An arginine projected from a helix of the target, near a tryptophan on a strand and a loop bearing a phenylalanine between acidic residues. This surface belonged to 50S ribosomal protein L25 from Pirellulaceae, and its partner was a 66-residue minibinder. All structures and binding outcomes described here were computed rather than measured.

Target sequence: MAETLKATKREKTGKIANRNLRRDGKIPAVLYGDGKDVVHLELCAEQFDSIVRHGVKNITLEGDVSESVVMREVQWDTFGTEVLHVDFFRAGK

Starting binder: SPAYMAAFYKRQTLKARPHAEIEAKKTKSKEAKRLIRKIRKHYRKEEYNEELFDLLKRFFRIVKAQ

In silico complex, binder last:
């Protein structure tokens, strides 16, 4: 079961930029694999929270990118209740 | 899958448990104190479910803002 997830490209990276994203209800993410360049993304935290709770691993990104991806890694905060960062791996067409 | 979701909630809520107790001792927030009572009830009943996860999420948002 694939779910769609809106993803927006971002240019600012790093600790402070990521904290500001999270304050605004976004989650920083990266997209890589398939021999292509790394893309830095931001996600809606509420939309992603629903996806990860339901165990959806196959995701279709839409918005600034249009790609089929798998969730490779999710970084959780110390408490285990908020997502800090997501790695997406390109699934290939 | 229901099995995946049950395992997810159990793993995350058990990970959160010691932190919730630490923050509960520090907080002066009446709302956080209300939430910790409900949270503790779920732990006593060994109910590691979506309701407990959502309570923990709200609790930590309050104590992180304080």
């Amino acid at each position: 079961m694939a779910e769609t997830l809106k993803a927006t490209k971002r240019e600012k990276t790093g600790k402070i930029a990521n904290r500001n994203l999270r304050r605004d209800g976004k989650i920083p993410a990266v997209l890589y694999g398939d021999g292509k360049d790394v893309v830095h993304l931001e996600l809606c935290a509420e939309q992603f929270d629903s996806i990860v709770r339901h165990g959806v691993k196959n995701i279709t990104l839409e918005g600034d990118v249009s790609e089929s991806v798998v969730m490779r890694e999710v970084q959780w905060d110390t408490f285990g209740t908020e997502v800090l960062h997501v790695d997406f791996f390109r699934a290939g067409k | 899958s229901p099995a995946y979701m049950a395992a997810f909630y159990k793993r995350q809520t058990l990970k959160a448990r010691p932190h919730a107790e630490i923050e509960a001792k520090k907080t002066k927030s009446k709302e956080a104190k209300r939430l910790i009572r409900k949270i503790r009830k779920h732990y006593r009943k060994e109910e590691y479910n979506e309701e407990l996860f959502d309570l923990l999420k709200r609790f930590f948002r309050i104590v992180k803002a304080q």

On the binder's first helix, Y4 and M5 lay against target H54, F8 and Y9 met the arginine, R53, and H19 reached target T78 and F79. The third helix surrounded R53 with E50, F53 and D54, then followed the target's loop from D77 to E82 with K57, F60, R61 and K64.

The first candidate combined F8->L and E23->L, which the model suggested had little effect on binding. L8 kept the contact with target W76 but lost R53, while L23 settled against target F79, which the glutamate had only grazed. Other contacts along the first helix shifted, and gains may have offset losses. Neither swap was kept.

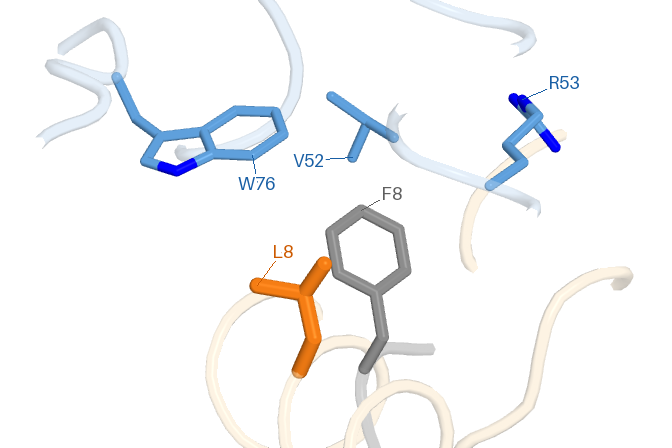
F8->L beside target V52, R53 and W76, with the old side chain gray, the new one orange and target residues blue. Each close-up shows one of several predicted models, with close polar atoms joined by dashes; the description keeps to bonds found in a majority of the models.

Relative to the starting design, R61->P reduced predicted binding. The arginine had formed a salt bridge with target E82, and the variant could not be placed reliably. Proline removes that charge and probably disturbed the third helix, so R61 stayed.

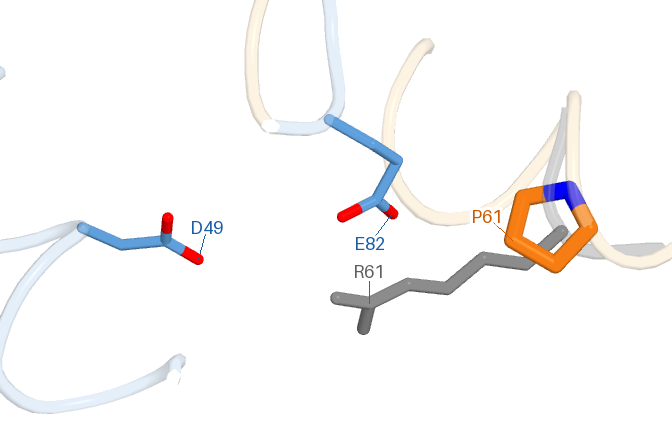
R61->P laid onto the earlier pose, near target D49 and E82.

Benchmarked against the start, Q12->R ranked higher for predicted binding. Like the glutamine, R12 hydrogen-bonded to the backbone of target G80, but it also reached target W76. Arginine's long, flat-ended side chain suits an aromatic surface, which may explain the gain. This became the best design so far.

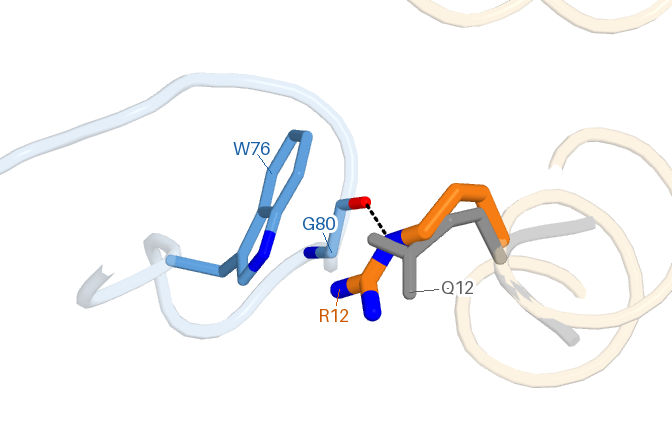
Q12->R beside target W76 and G80.

With Y9->K and F53->Y, modelled association deteriorated sharply. Both original rings had rested against target R53, and no dependable pose emerged after the swaps. Lysine may have repelled that arginine, or the added hydroxyl may have fitted poorly. The pair was discarded.

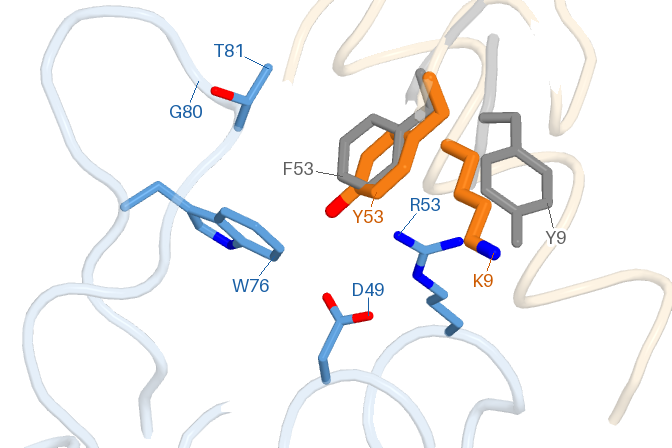
Y9->K and F53->Y laid onto the earlier pose, near target D49, R53, W76 and T81.

According to the model, Y9->A with R12->L likely diminished binding greatly, and both were dropped. Y9 had covered target R53, while R12 had linked target W76 and G80. The new pose was uncertain, but alanine offers little surface and a leucine side chain cannot donate a hydrogen bond, so either could have contributed.

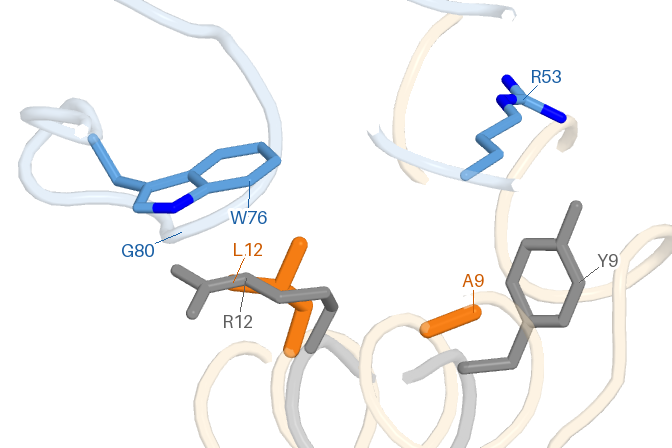
Y9->A and R12->L laid onto the earlier pose, near target R53, W76 and G80.

The effect of H19->I with K64->L was to reduce predicted binding. Both new side chains still touched the target's loop, but the hydrogen bond from H19 to the target's T78 backbone and the salt bridge from K64 to target D77 disappeared. Binder E23 also left target F79. The cost could not be assigned to one swap, and neither was retained.

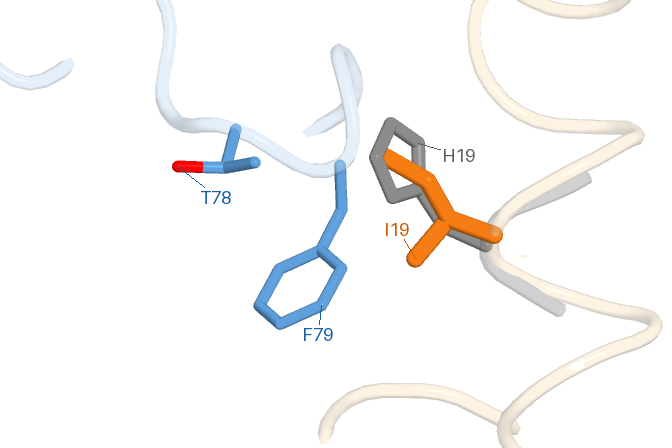
H19->I beside target T78 and F79.

Against the best design so far, E46->K with E47->R ranked far higher for predicted binding. These residues sat in a binder loop and made no lasting target contact before or after, so contacts did not explain the result. Replacing two negative charges with two positive ones may have improved long-range attraction to the site's acidic residues. Both swaps were carried forward.

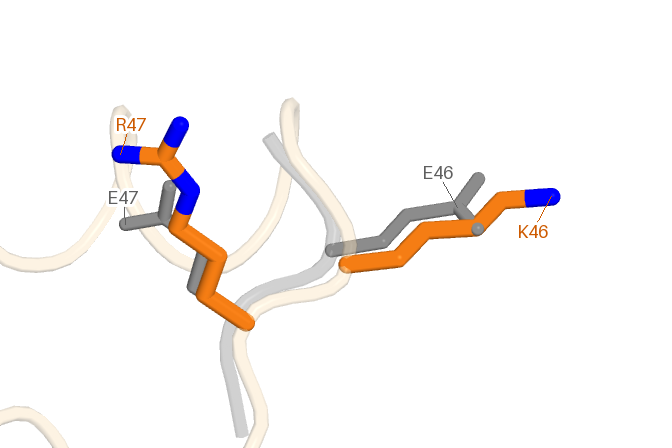
E46->K and E47->R, with no target residue close enough to be drawn.

With D54->E and K57->R in the binder, predicted association seemed to weaken greatly. E54 preserved the salt bridge to target R53, and R57 preserved those to target D49 and E82. Farther away, binder Y4 lost a hydrogen bond to the target's V52 backbone, and H19 lost its packing against target T78. The longer side chains may have shifted the whole binder. This candidate was set aside.

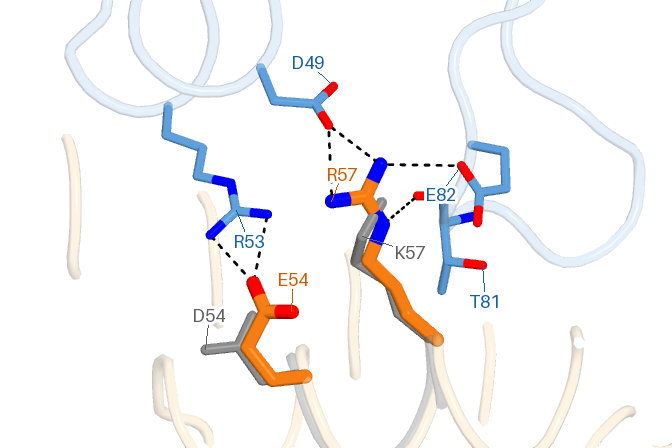
D54->E and K57->R among target D49, R53, T81 and E82.

On its own, F53->Y likely diminished binding, the model indicated. The ring still lay against target R53 and T81 and gained a hydrogen bond to target D49, but binder K57 lost its salt bridge to target E82. The new bond apparently came at the expense of the neighbouring charge network, and F53 remained.

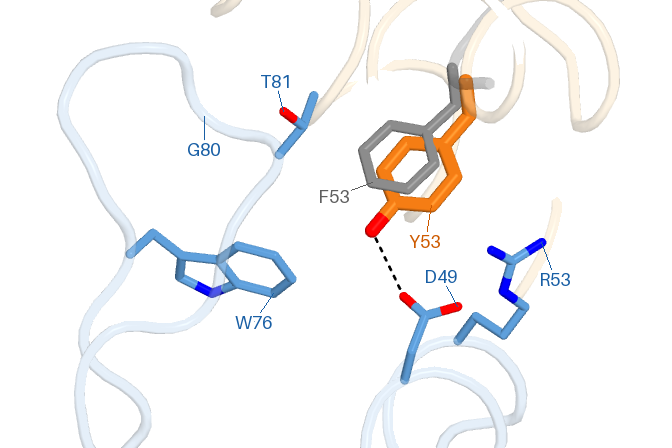
F53->Y among target D49, R53, W76 and T81.

The next candidate, F8->P, greatly reduced predicted binding and was rejected. F8 had spanned target V52, R53 and W76, whereas the variant had no trustworthy pose. Leucine had been tolerated here in an earlier pair, so the likely trouble was proline's small surface and its tendency to break helices.

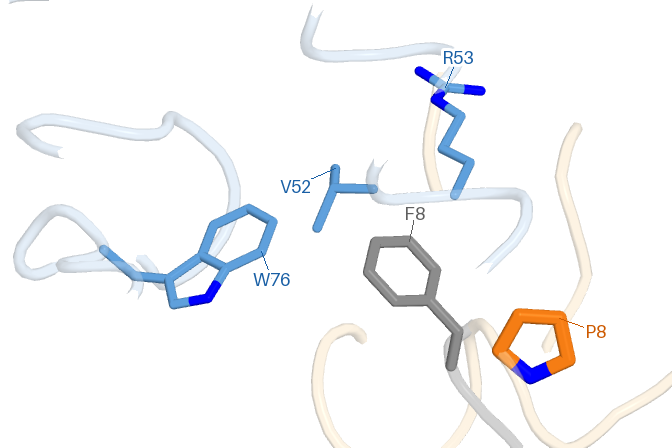
F8->P laid onto the earlier pose, near target V52, R53 and W76.

Compared with the best design so far, K64->Q ranked about equally for predicted binding. Glutamine gave up the salt bridge to target D77 but stayed against target F79. The bridge therefore seemed to contribute little, as is common when water competes for charged groups. K64 was left in place.

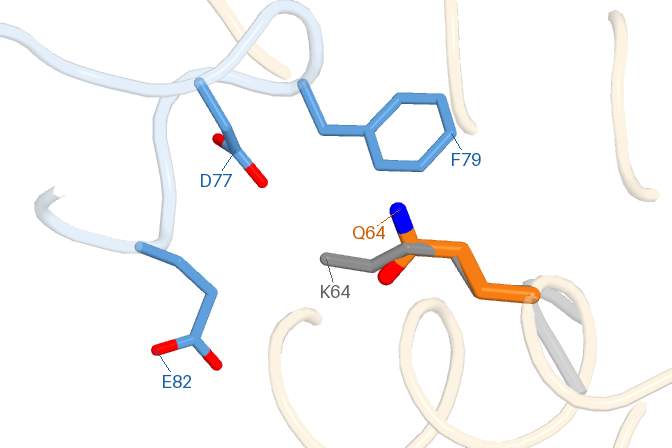
K64->Q near target D77, F79 and E82.

With F53->Q, computed association fell steeply, and the swap was dropped. The phenylalanine had lain against target R53 and T81; the glutamine variant could not be positioned with confidence. Together with the tyrosine result, this suggested a preference for a wholly nonpolar ring.

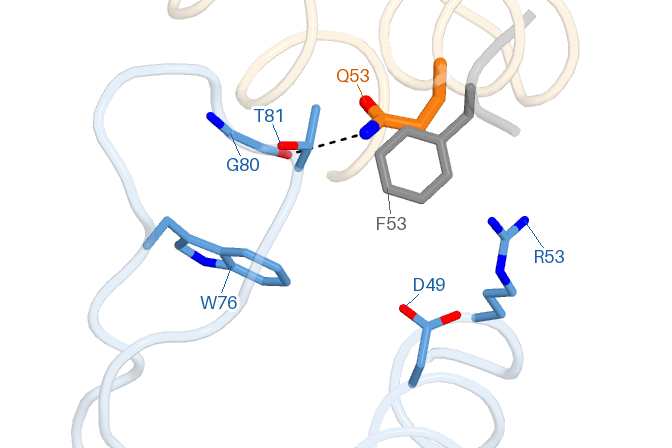
F53->Q near target D49, R53, W76 and T81.

By the model's account, M5->Q with K57->R likely enhanced binding. Q5 rested on target H54 as methionine had. R57 kept the salt bridges to target D49 and E82 and the hydrogen bond to the target's T81 backbone, while its packing moved from T81 to E82. These small differences did not clearly explain the gain, and R57 had fared poorly alongside E54, so neither swap earned sole credit. Both entered the best design so far.

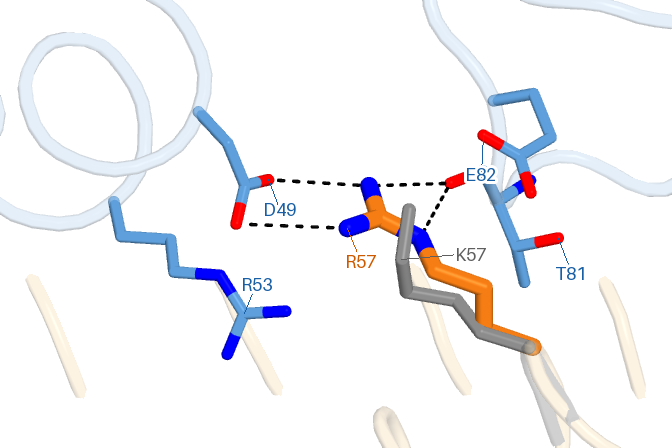
K57->R among target D49, R53, T81 and E82.

Pairing A3->E with the reversal Q5->M reduced predicted binding by a large margin. Position 3 had no persistent target contact in either form, and position 5 still met target H54, so contacts offered no explanation. The added negative charge or the loss of glutamine could have mattered. A3 and Q5 stayed.

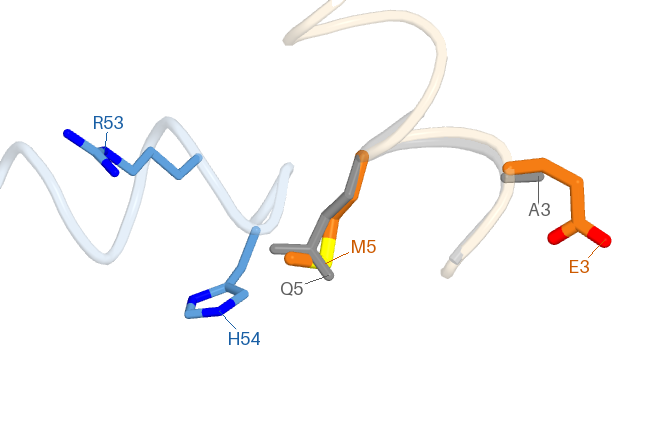
A3->E and Q5->M, with target R53 and H54.

Set against the best design so far, H19->S ranked far lower for predicted binding and was not kept. Serine still touched target F79 but lost both the packing and the backbone hydrogen bond at target T78, probably because it was too short. Binder Y9 also lost a hydrogen bond to target R53.

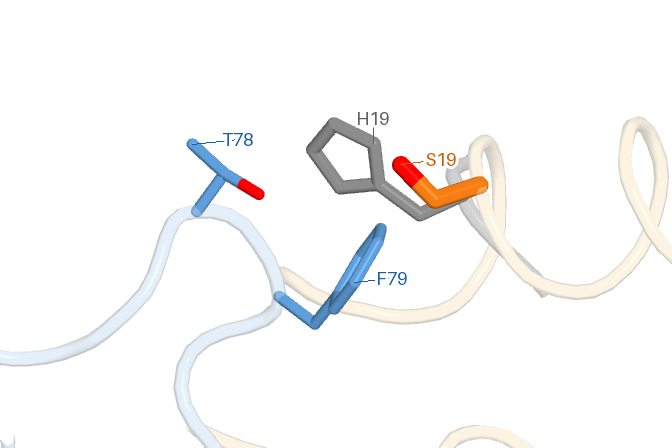
H19->S beside target T78 and F79.

With H19->R, modelled association seemed to deteriorate, and histidine again remained. Arginine likewise held target F79 while losing both contacts with T78. Length alone apparently could not replace a compact ring.

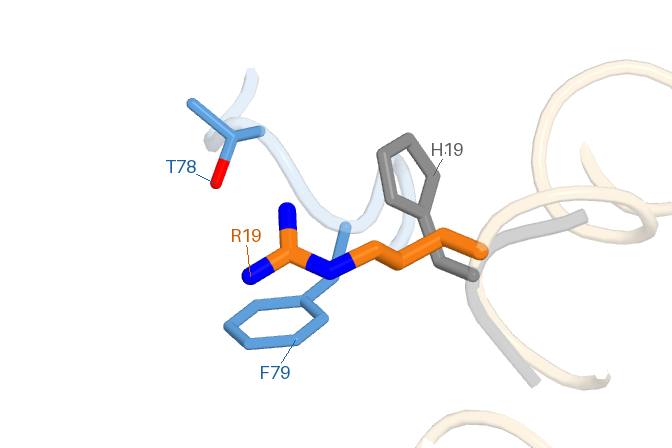
H19->R beside target T78 and F79.

The model suggested that H19->F left binding essentially unchanged. Phenylalanine covered both target T78 and F79 without the hydrogen bond, implying that a ring's fit mattered more than that bond. Isoleucine had also touched both in a weaker candidate, but it lacked a ring and came with a second swap. H19 was retained.

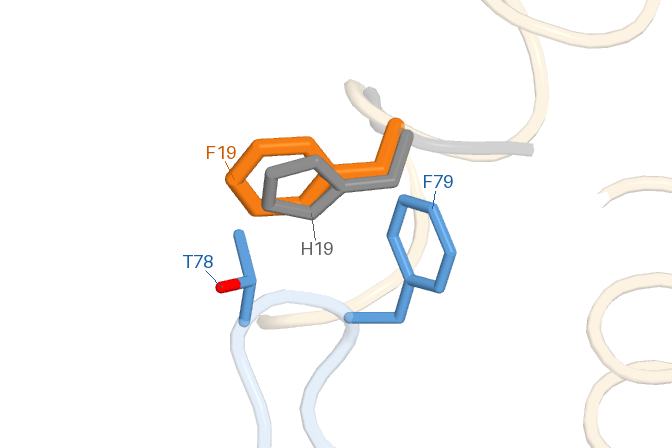
H19->F beside target T78 and F79.

Together, Y4->H and F8->E cut predicted binding severely. Y4 had hydrogen-bonded to the target's V52 backbone and lain along R53, H54 and G55, while F8 had covered target V52, R53 and W76. The variant yielded no reliable pose. A smaller ring at position 4 and a charge against nonpolar surface at position 8 were both plausible causes, and neither swap was adopted.

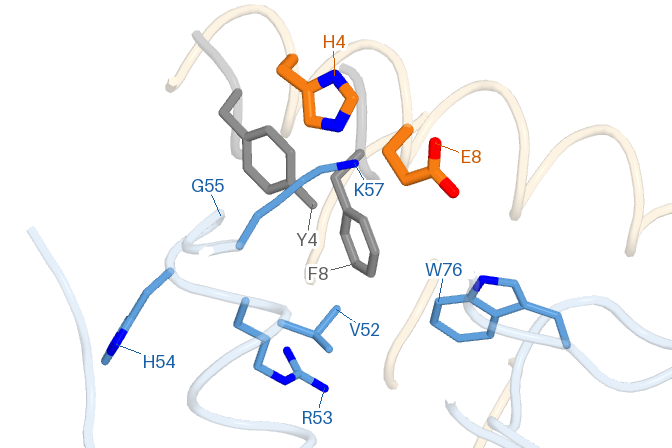
Y4->H and F8->E near target V52, R53, H54, G55 and W76.

The best design overall carried Q12->R, E46->K, E47->R, M5->Q and K57->R. It ranked far above the start for predicted binding, and its interface was modelled with confidence.

Final binder: SPAYQAAFYKRRTLKARPHAEIEAKKTKSKEAKRLIRKIRKHYRKKRYNEELFDLLRRFFRIVKAQ

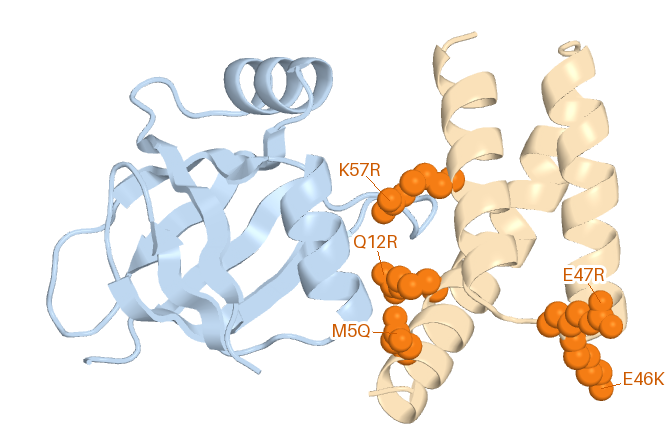
The final complex, with the target pale blue, the binder pale orange and side chains that differ from the start as orange spheres.

The predictions favored a binder that enclosed target R53 with aromatic side chains at positions 4, 8, 9 and 53 and paired it with the acids E50 and D54. Evidence was most direct for phenylalanine at 53, while leucine at 8 was tolerated in one pair. They also favored arginine at 12 against target W76, and histidine or phenylalanine at 19 across target T78 and F79. On the third helix, F60 covered the target's loop, though it was never varied, and arginines at 57 and 61 met the target's acids; the charge at 64 appeared dispensable. Basic residues at 46 and 47 helped as a pair, as did Q5 with R57. The predictions disfavored proline in the contacting helices, tyrosine or glutamine at 53, and serine or arginine at 19. Replacing Y4 or Y9, or placing glutamate at 3, 8 or 54, also looked risky, although each was tested only alongside another swap.